# Editing a nanobody against a cupin domain-containing protein

The target was a cupin domain-containing protein from Hyphomicrobiales.

Target sequence: MSLVDIDQATAWDPRLDAIAAAPGNHHVLYEDDVIRVLSVTVAPGESEPVHHHRWPSVFVIDRLAKLRDFDGEGNEIALPFPATFDMPLILKLPPQPAHAVRNEDVVAVHGTRIEFKQGFPK

Starting nanobody sequence: QVQLVESGGGLVQAGGSLRLSCAASGSTFPIEIMGWYRQAPGKQRDFLAVINTEGITGYADSVKGRFTISRDNAKNTAYLQMNSLKVEDTAVYYCAATEPNRPTTDYWGQGTQVTVSS

Modelled complex:
Amino acid sequence: MSLVDIDQATAWDPRLDAIAAAPGNHHVLYEDDVIRVLSVTVAPGESEPVHHHRWPSVFVIDRLAKLRDFDGEGNEIALPFPATFDMPLILKLPPQPAHAVRNEDVVAVHGTRIEFKQGFPK
Amino acid sequence: QVQLVESGGGLVQAGGSLRLSCAASGSTFPIEIMGWYRQAPGKQRDFLAVINTEGITGYADSVKGRFTISRDNAKNTAYLQMNSLKVEDTAVYYCAATEPNRPTTDYWGQGTQVTVSS
């Protein structure tokens, strides 16, 4: 068992997977052995339940809102946004440990998240 | 330069009500998005409510049903009606203002103390 395999097995409680822990915010659009594609939304004023994303992903945000991000213990953490960007906002993300987003805006955030179950192509 | 001034804070018994006001000055246009936050000692700032010029709102789950945000665009003023107050609502309450499509808050008020006694 590699160190990478051990870290993934011990760090990624399946009860905290995005579709298990935050099913109201993450809807599966497509899934096979290679990728999982999620529709992601957070309504105005809503806080997500705490969840993680164990696979790296490309996240395309087509509707942005004023957001804050919190770790699994409720401490504020930085959003993974570049300093400047155009819409749609495209994020290439490593696996995300337990976190929860709060939408502090009057509009919903929406995006499509493509998770790569075998990692990004080399 | 936009300035935000909160008023209406004070001491109130548990179960009581208070209405906070936030007057914005220094802008020729109504502030597009206004909101309320609070901070208790030793805790991080907590979101409460937000409203735009069209009256569309967002509320934190913790205050839904007890707190109501409203605004008067002609006065460039936002209000927070707080009912059924609890000791846990004791904090400094801050008004916030931002432009649309901004990821961060542009302006903060000085804060007004709300103290709820048992």

All structures and binding outcomes here were computed, and none was checked by experiment.

## The CDR2 side of the interface

The first candidate carried I51R, which, per the model, probably boosted affinity for the target. In the binder's CDR2, Ile51 had only grazed target Val106, and arginine did the same. Elsewhere, binder Phe47 came to rest on target Gly45, and binder Ile56 on target Val106, so the benefit may have been indirect. This candidate became the current lead.

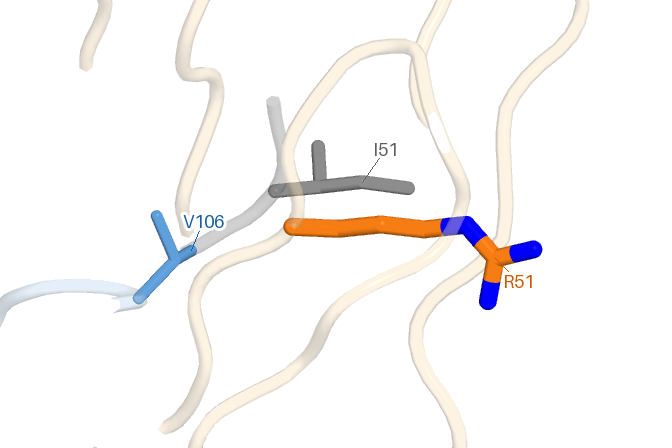
The I51R edit is shown near target Val106, with the old side chain in gray, the new one in orange and the target in blue. Each close-up shows one of several predicted models, with close polar atoms joined by dashes; the text goes by what most predictions agree on, which may be fewer bonds.

For the binder carrying I33H/V50F/P103D, predicted association was strongly disfavored relative to the current lead. Binder Val50 had sat against target Asp105 and Val106, with Ile33 of CDR1 brushing the same pair and Pro103 of CDR3 brushing target Lys66. The candidate could not be placed reliably on the target. A bulky phenylalanine may have crowded the space that valine filled, but no single edit could be blamed, and all were dropped.

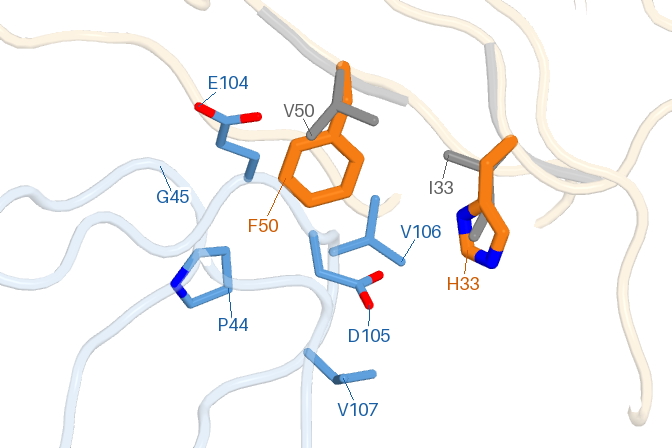
V50F and I33H are laid onto the earlier design's pose, near target Gly45, Glu104, Asp105 and Val106.

## The loops around target Lys66

P30S/T98D/T105Y was predicted to benefit binding. In CDR3, Thr98 had hardly reached target Lys66, whereas Asp98 formed a salt bridge with it. Binder Thr105 had hydrogen-bonded to that lysine, and Tyr105 lay against it instead. Position 30 in CDR1 made no lasting contact before or after.

The pose shifted: binder Ile33 met the lysine, and the backbones of binder Glu99 and Arg102 hydrogen-bonded to it, while framework Asp46 and Phe47 let go of the target's own Arg102. Lysine has a charged tip on a long hydrocarbon stem, so an acid and an aromatic ring plausibly suited different parts of it. All three edits were carried forward.

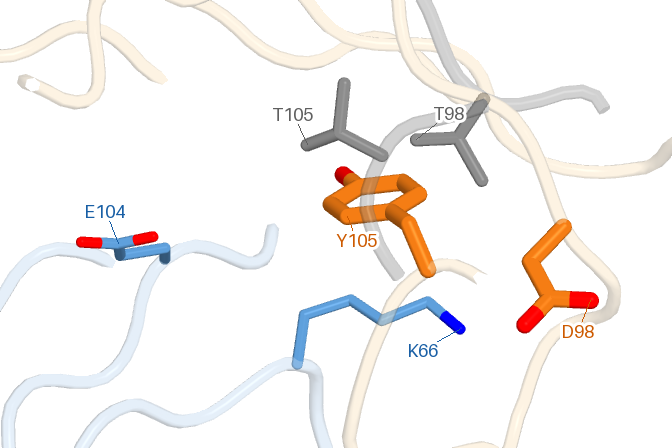
T105Y and T98D are shown with target Lys66 and Glu104.

Between the current lead and the I33T/R51I candidate, the better predicted binder was the candidate. Binder Thr33 leaned on target Lys66 as isoleucine had, while position 51, back to its original residue, had no stable contact in either form. The backbone of binder Glu99 lost its bond to the lysine. A smaller, polar residue may have been more comfortable beside that charge, but the contacts did not explain the gain. Both edits were kept.

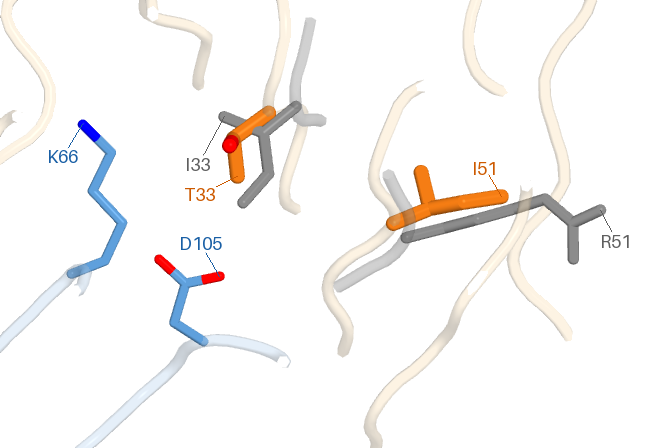
I33T and R51I are shown with target Lys66 and Asp105.

With T33E/N101M present, the binder's hold was expected to loosen sharply. Binder Glu33 formed a salt bridge with target Lys66 but also sat near the like charge of target Asp105. In CDR3, Asn101 had rested on target Met87, whereas Met101 lay on target Arg63. Binder Asp98 and Thr104 lost their bonds to the lysine, although other backbone bonds formed. Charge repulsion or the rearranged loop could have outweighed the new bridge, and neither edit was retained.

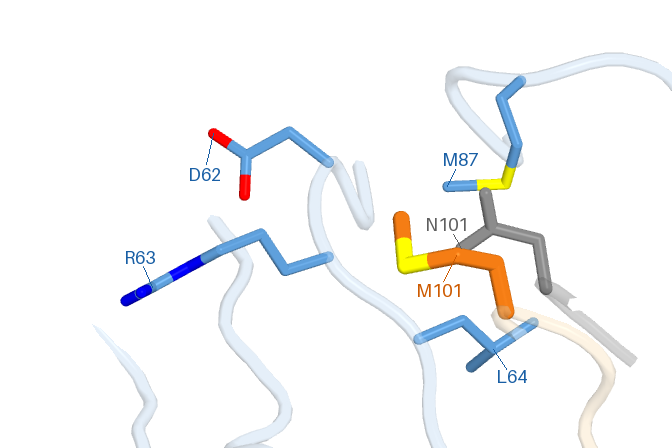
N101M is shown with target Asp62, Arg63, Leu64 and Met87.

According to the model, V50N/I56V/R102D probably lowered affinity a great deal. In CDR2, Val50 had touched target Asp105 and Ile56 had covered target Val106, while binder Arg102 had bonded to target Lys66 through its backbone. No trustworthy pose emerged for the candidate. Less nonpolar surface in CDR2 and a reversed charge in CDR3 were both possible causes. The current lead stood.

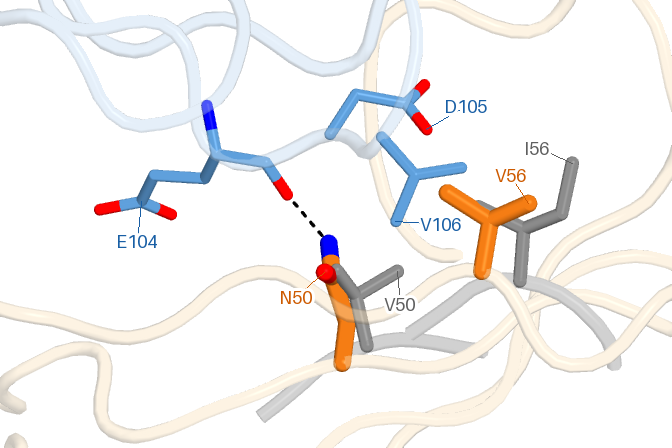
V50N and I56V are shown with target Glu104, Asp105 and Val106.

## Along CDR3

For the binder carrying P103L, computed association was on par with the current lead. Binder Pro103 had nestled among target Leu64, Phe81 and Phe85 and shared a backbone hydrogen bond with target Leu67. Leucine kept only the Leu64 and Phe85 contacts. Binder Thr33 and Thr104 lost touch with target Lys66, while framework Asp46 and Phe47 regained target Arg102. The hydrophobic patch seemed to accept either nonpolar residue, with gains and losses roughly cancelling. Proline stayed.

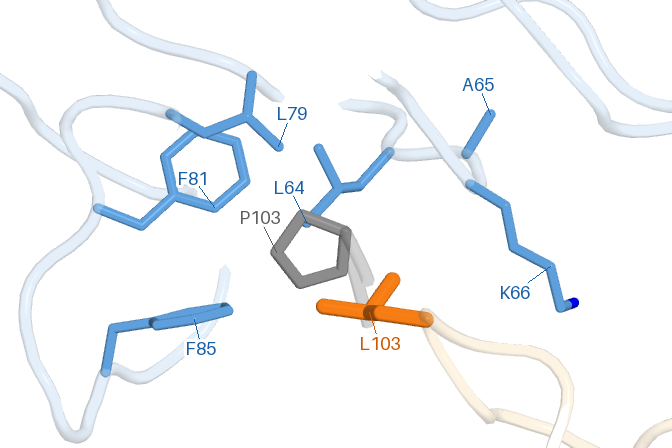
P103L is shown with target residues including Leu64, Phe81 and Phe85.

D98E/Y105I was predicted to be very harmful to binding. Binder Glu98 preserved the salt bridge with target Lys66 and also lay along it, but Ile105 made no lasting contact where tyrosine had covered the lysine. The pose shifted, separating binder Thr33 and Arg102 from that lysine and framework Arg45 from target Arg68. Losing the tyrosine looked the likelier cause, though this pair alone could not establish it. Both edits were discarded.

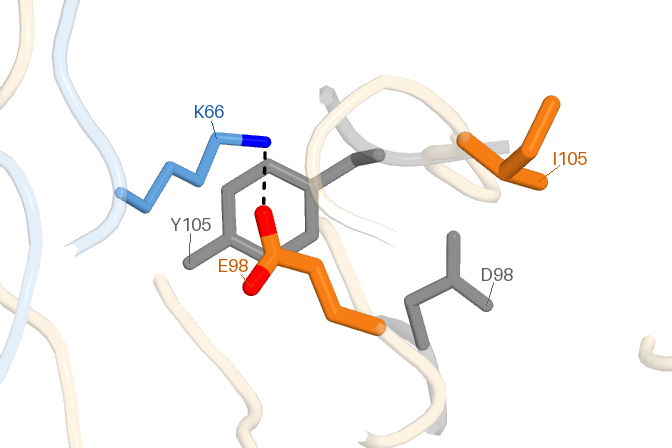
D98E and Y105I are shown beside target Lys66, with the old binder laid onto the new pose.

Of the current lead and the Y105H candidate, the better modelled binder was the current lead, by a wide margin. Binder His105 hydrogen-bonded to target Glu104 instead of lying on target Lys66. The binder moved, gaining framework contacts with target Arg102 but losing those of its Thr33 with the lysine and its Arg45 with target Arg68. This lone edit suggested that a smaller, more polar ring could not replace tyrosine, even with a new hydrogen bond. Tyr105 remained.

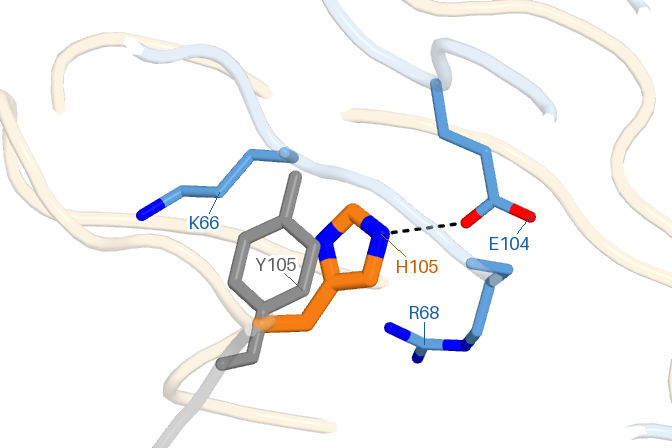
Y105H is shown with target Lys66, Arg68 and Glu104.

With E99Q in place, the binder's grip was expected to stay about the same. Binder Glu99 only skimmed target Lys66, as did glutamine, and nothing changed elsewhere. The negative charge at this CDR3 position apparently contributed little. The edit was not adopted.

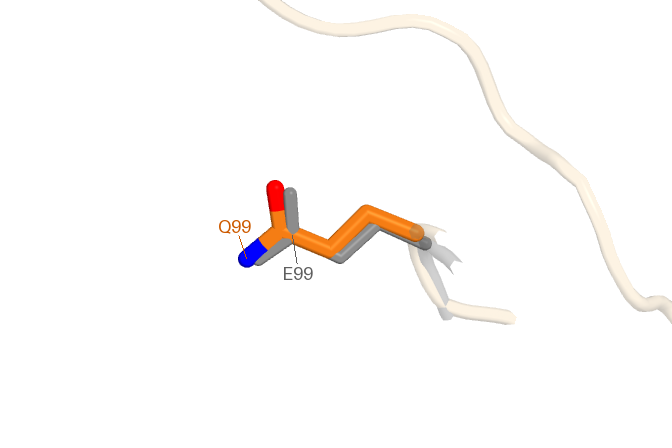
E99Q is shown with no target residue close enough to be drawn.

## CDR1 and its neighboring loops

Per the model, I31T probably raised affinity. Neither isoleucine nor threonine at this CDR1 position had a stable contact with the target. Elsewhere, the backbone of binder Glu99 regained its hydrogen bond to target Lys66, and binder Asp98 lost its salt bridge. The edit may have altered how the loops settled, but no direct contact accounted for the result. This candidate became the current lead.

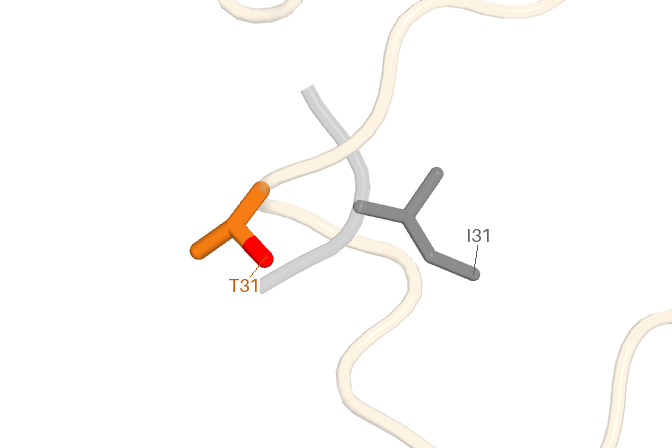
I31T is shown with no target residue within drawing range.

For the binder carrying Y105T, modelled association was heavily disfavored relative to the current lead. The restored threonine hydrogen-bonded to target Lys66, as did framework Tyr37, and the shifted pose recovered the starting contacts with target Arg102. However, binder Thr33, Glu99 and Arg102 all released the lysine. Tyrosine therefore seemed to support a whole arrangement of loop contacts that the new bonds could not replace. The reversion was rejected.

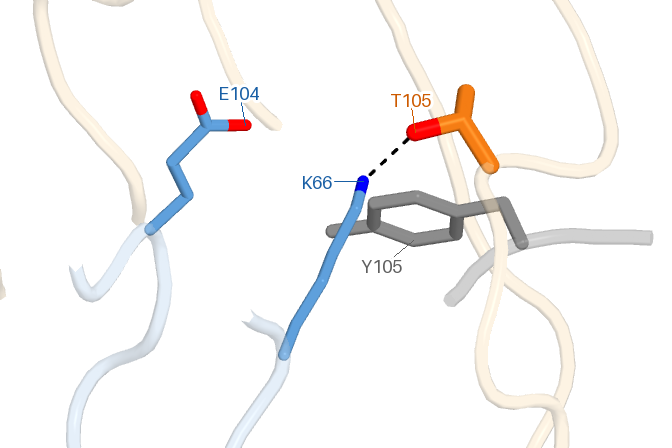
Y105T is shown with target Lys66 and Glu104.

I56W/T104W/Y105E was computed to harm binding severely. Binder Ile56 had rested on target Val106, while Tyr105 and the backbone of Thr104 in CDR3 had engaged target Lys66. The candidate had no dependable pose, so its contacts were unknown. Removing tyrosine fitted the earlier losses, though two bulky tryptophans or an acid near target Glu104 could also have contributed. None of the edits was kept.

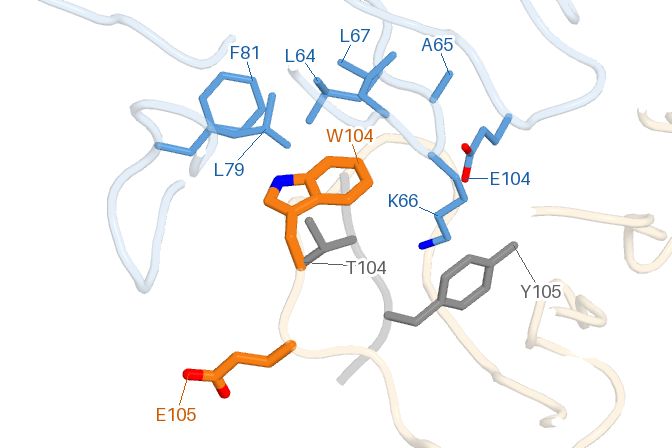
T104W and Y105E are laid onto the earlier design's pose, near target Lys66, Leu67, Leu79 and Glu104.

Between the current lead and the D98E candidate, neither was clearly the better predicted binder. Binder Asp98 by now only grazed target Lys66. The longer glutamate lay against it, and the backbone of binder Pro100 gained a hydrogen bond to it, without evident benefit. This tolerance pointed further toward Y105I as the trouble in the earlier pair. Asp98 was retained.

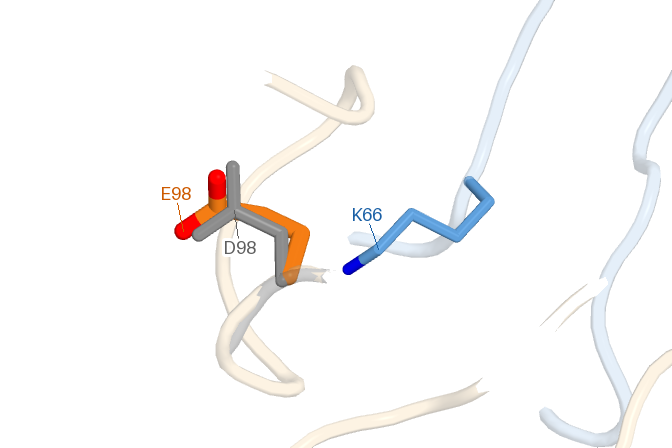
D98E is shown beside target Lys66.

Given N52V/R102N/Y105F, the binder's hold was predicted to weaken greatly. Asn52 in CDR2 had sat against target Val106, while binder Tyr105 and the backbone of binder Arg102 had held target Lys66. The candidate could not be positioned with confidence. Phenylalanine lacks only tyrosine's hydroxyl, but the accompanying edits left it unclear whether that group mattered. The current lead was unchanged.

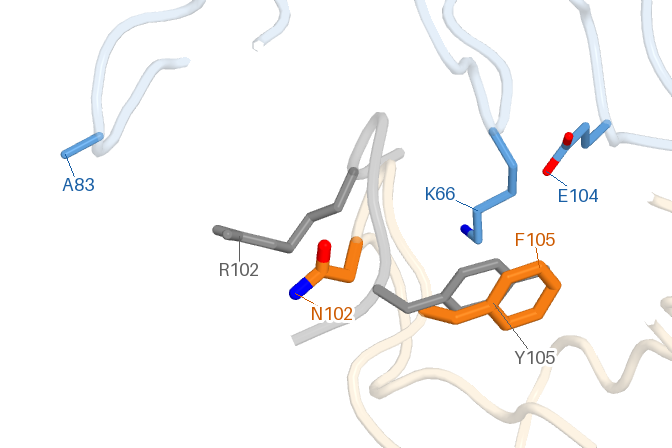
R102N and Y105F are shown with target Lys66, Ala83 and Glu104.

For the binder carrying T104N, predicted association roughly matched the current lead. Asn104 in CDR3 made the same backbone hydrogen bond to target Lys66 as threonine had. Because that contact used the main chain, another small polar side chain could presumably serve as well. Thr104 stayed.

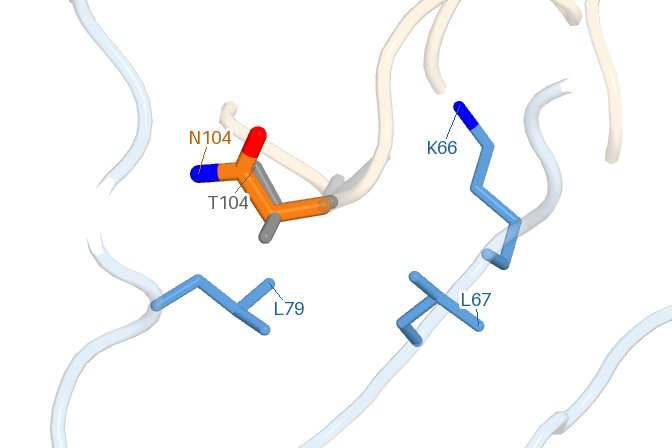
T104N is shown with target Lys66, Leu67 and Leu79.

## The whole interface

The best design overall carried P30S/I31T/I33T/T98D/T105Y. It had a confidently modelled interface and was predicted to bind far better than the starting nanobody.

Final sequence: QVQLVESGGGLVQAGGSLRLSCAASGSTFSTETMGWYRQAPGKQRDFLAVINTEGITGYADSVKGRFTISRDNAKNTAYLQMNSLKVEDTAVYYCAADEPNRPTYDYWGQGTQVTVSS

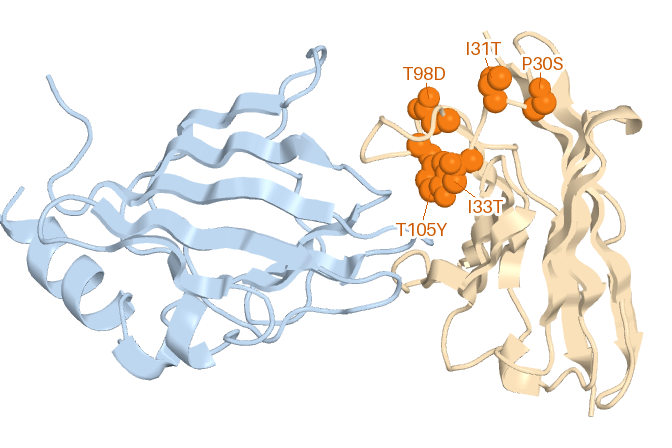
The final complex is shown with the target in pale blue, the binder in pale orange and the side chains that differ from the start as orange spheres.

The predictions favored a binder that surrounded target Lys66, with Tyr105 and Thr33 against it and the backbones of Glu99, Arg102 and Thr104 hydrogen-bonding to it. Tyrosine at binder position 105 was the clearest preference. Nonpolar proline or leucine at 103 suited the patch around target Leu64 and Phe85, and threonine was preferred to isoleucine at 31 despite making no steady contact. Conservative swaps at 98, 99 and 104 made little difference, and no salt bridge to the lysine was required.

The favored pose also kept framework Tyr37 and Phe47 on target Glu104, framework Gln44 bonded to the backbone of target Gly74 and Glu76, and the backbone of framework Arg45 bonded to target Arg68, though none of these positions was edited. In CDR2, modestly sized Val50, Asn52 and Ile56 covered target Asp105 and Val106.

Above all, the predictions argued against trading binder Tyr105 for a smaller hydrogen-bonding residue. Less certainly, because those edits came in groups, they also discouraged an acid at binder position 33 near target Asp105, replacement of binder Arg102, and changes to the size or polarity of the contacting CDR2 residues.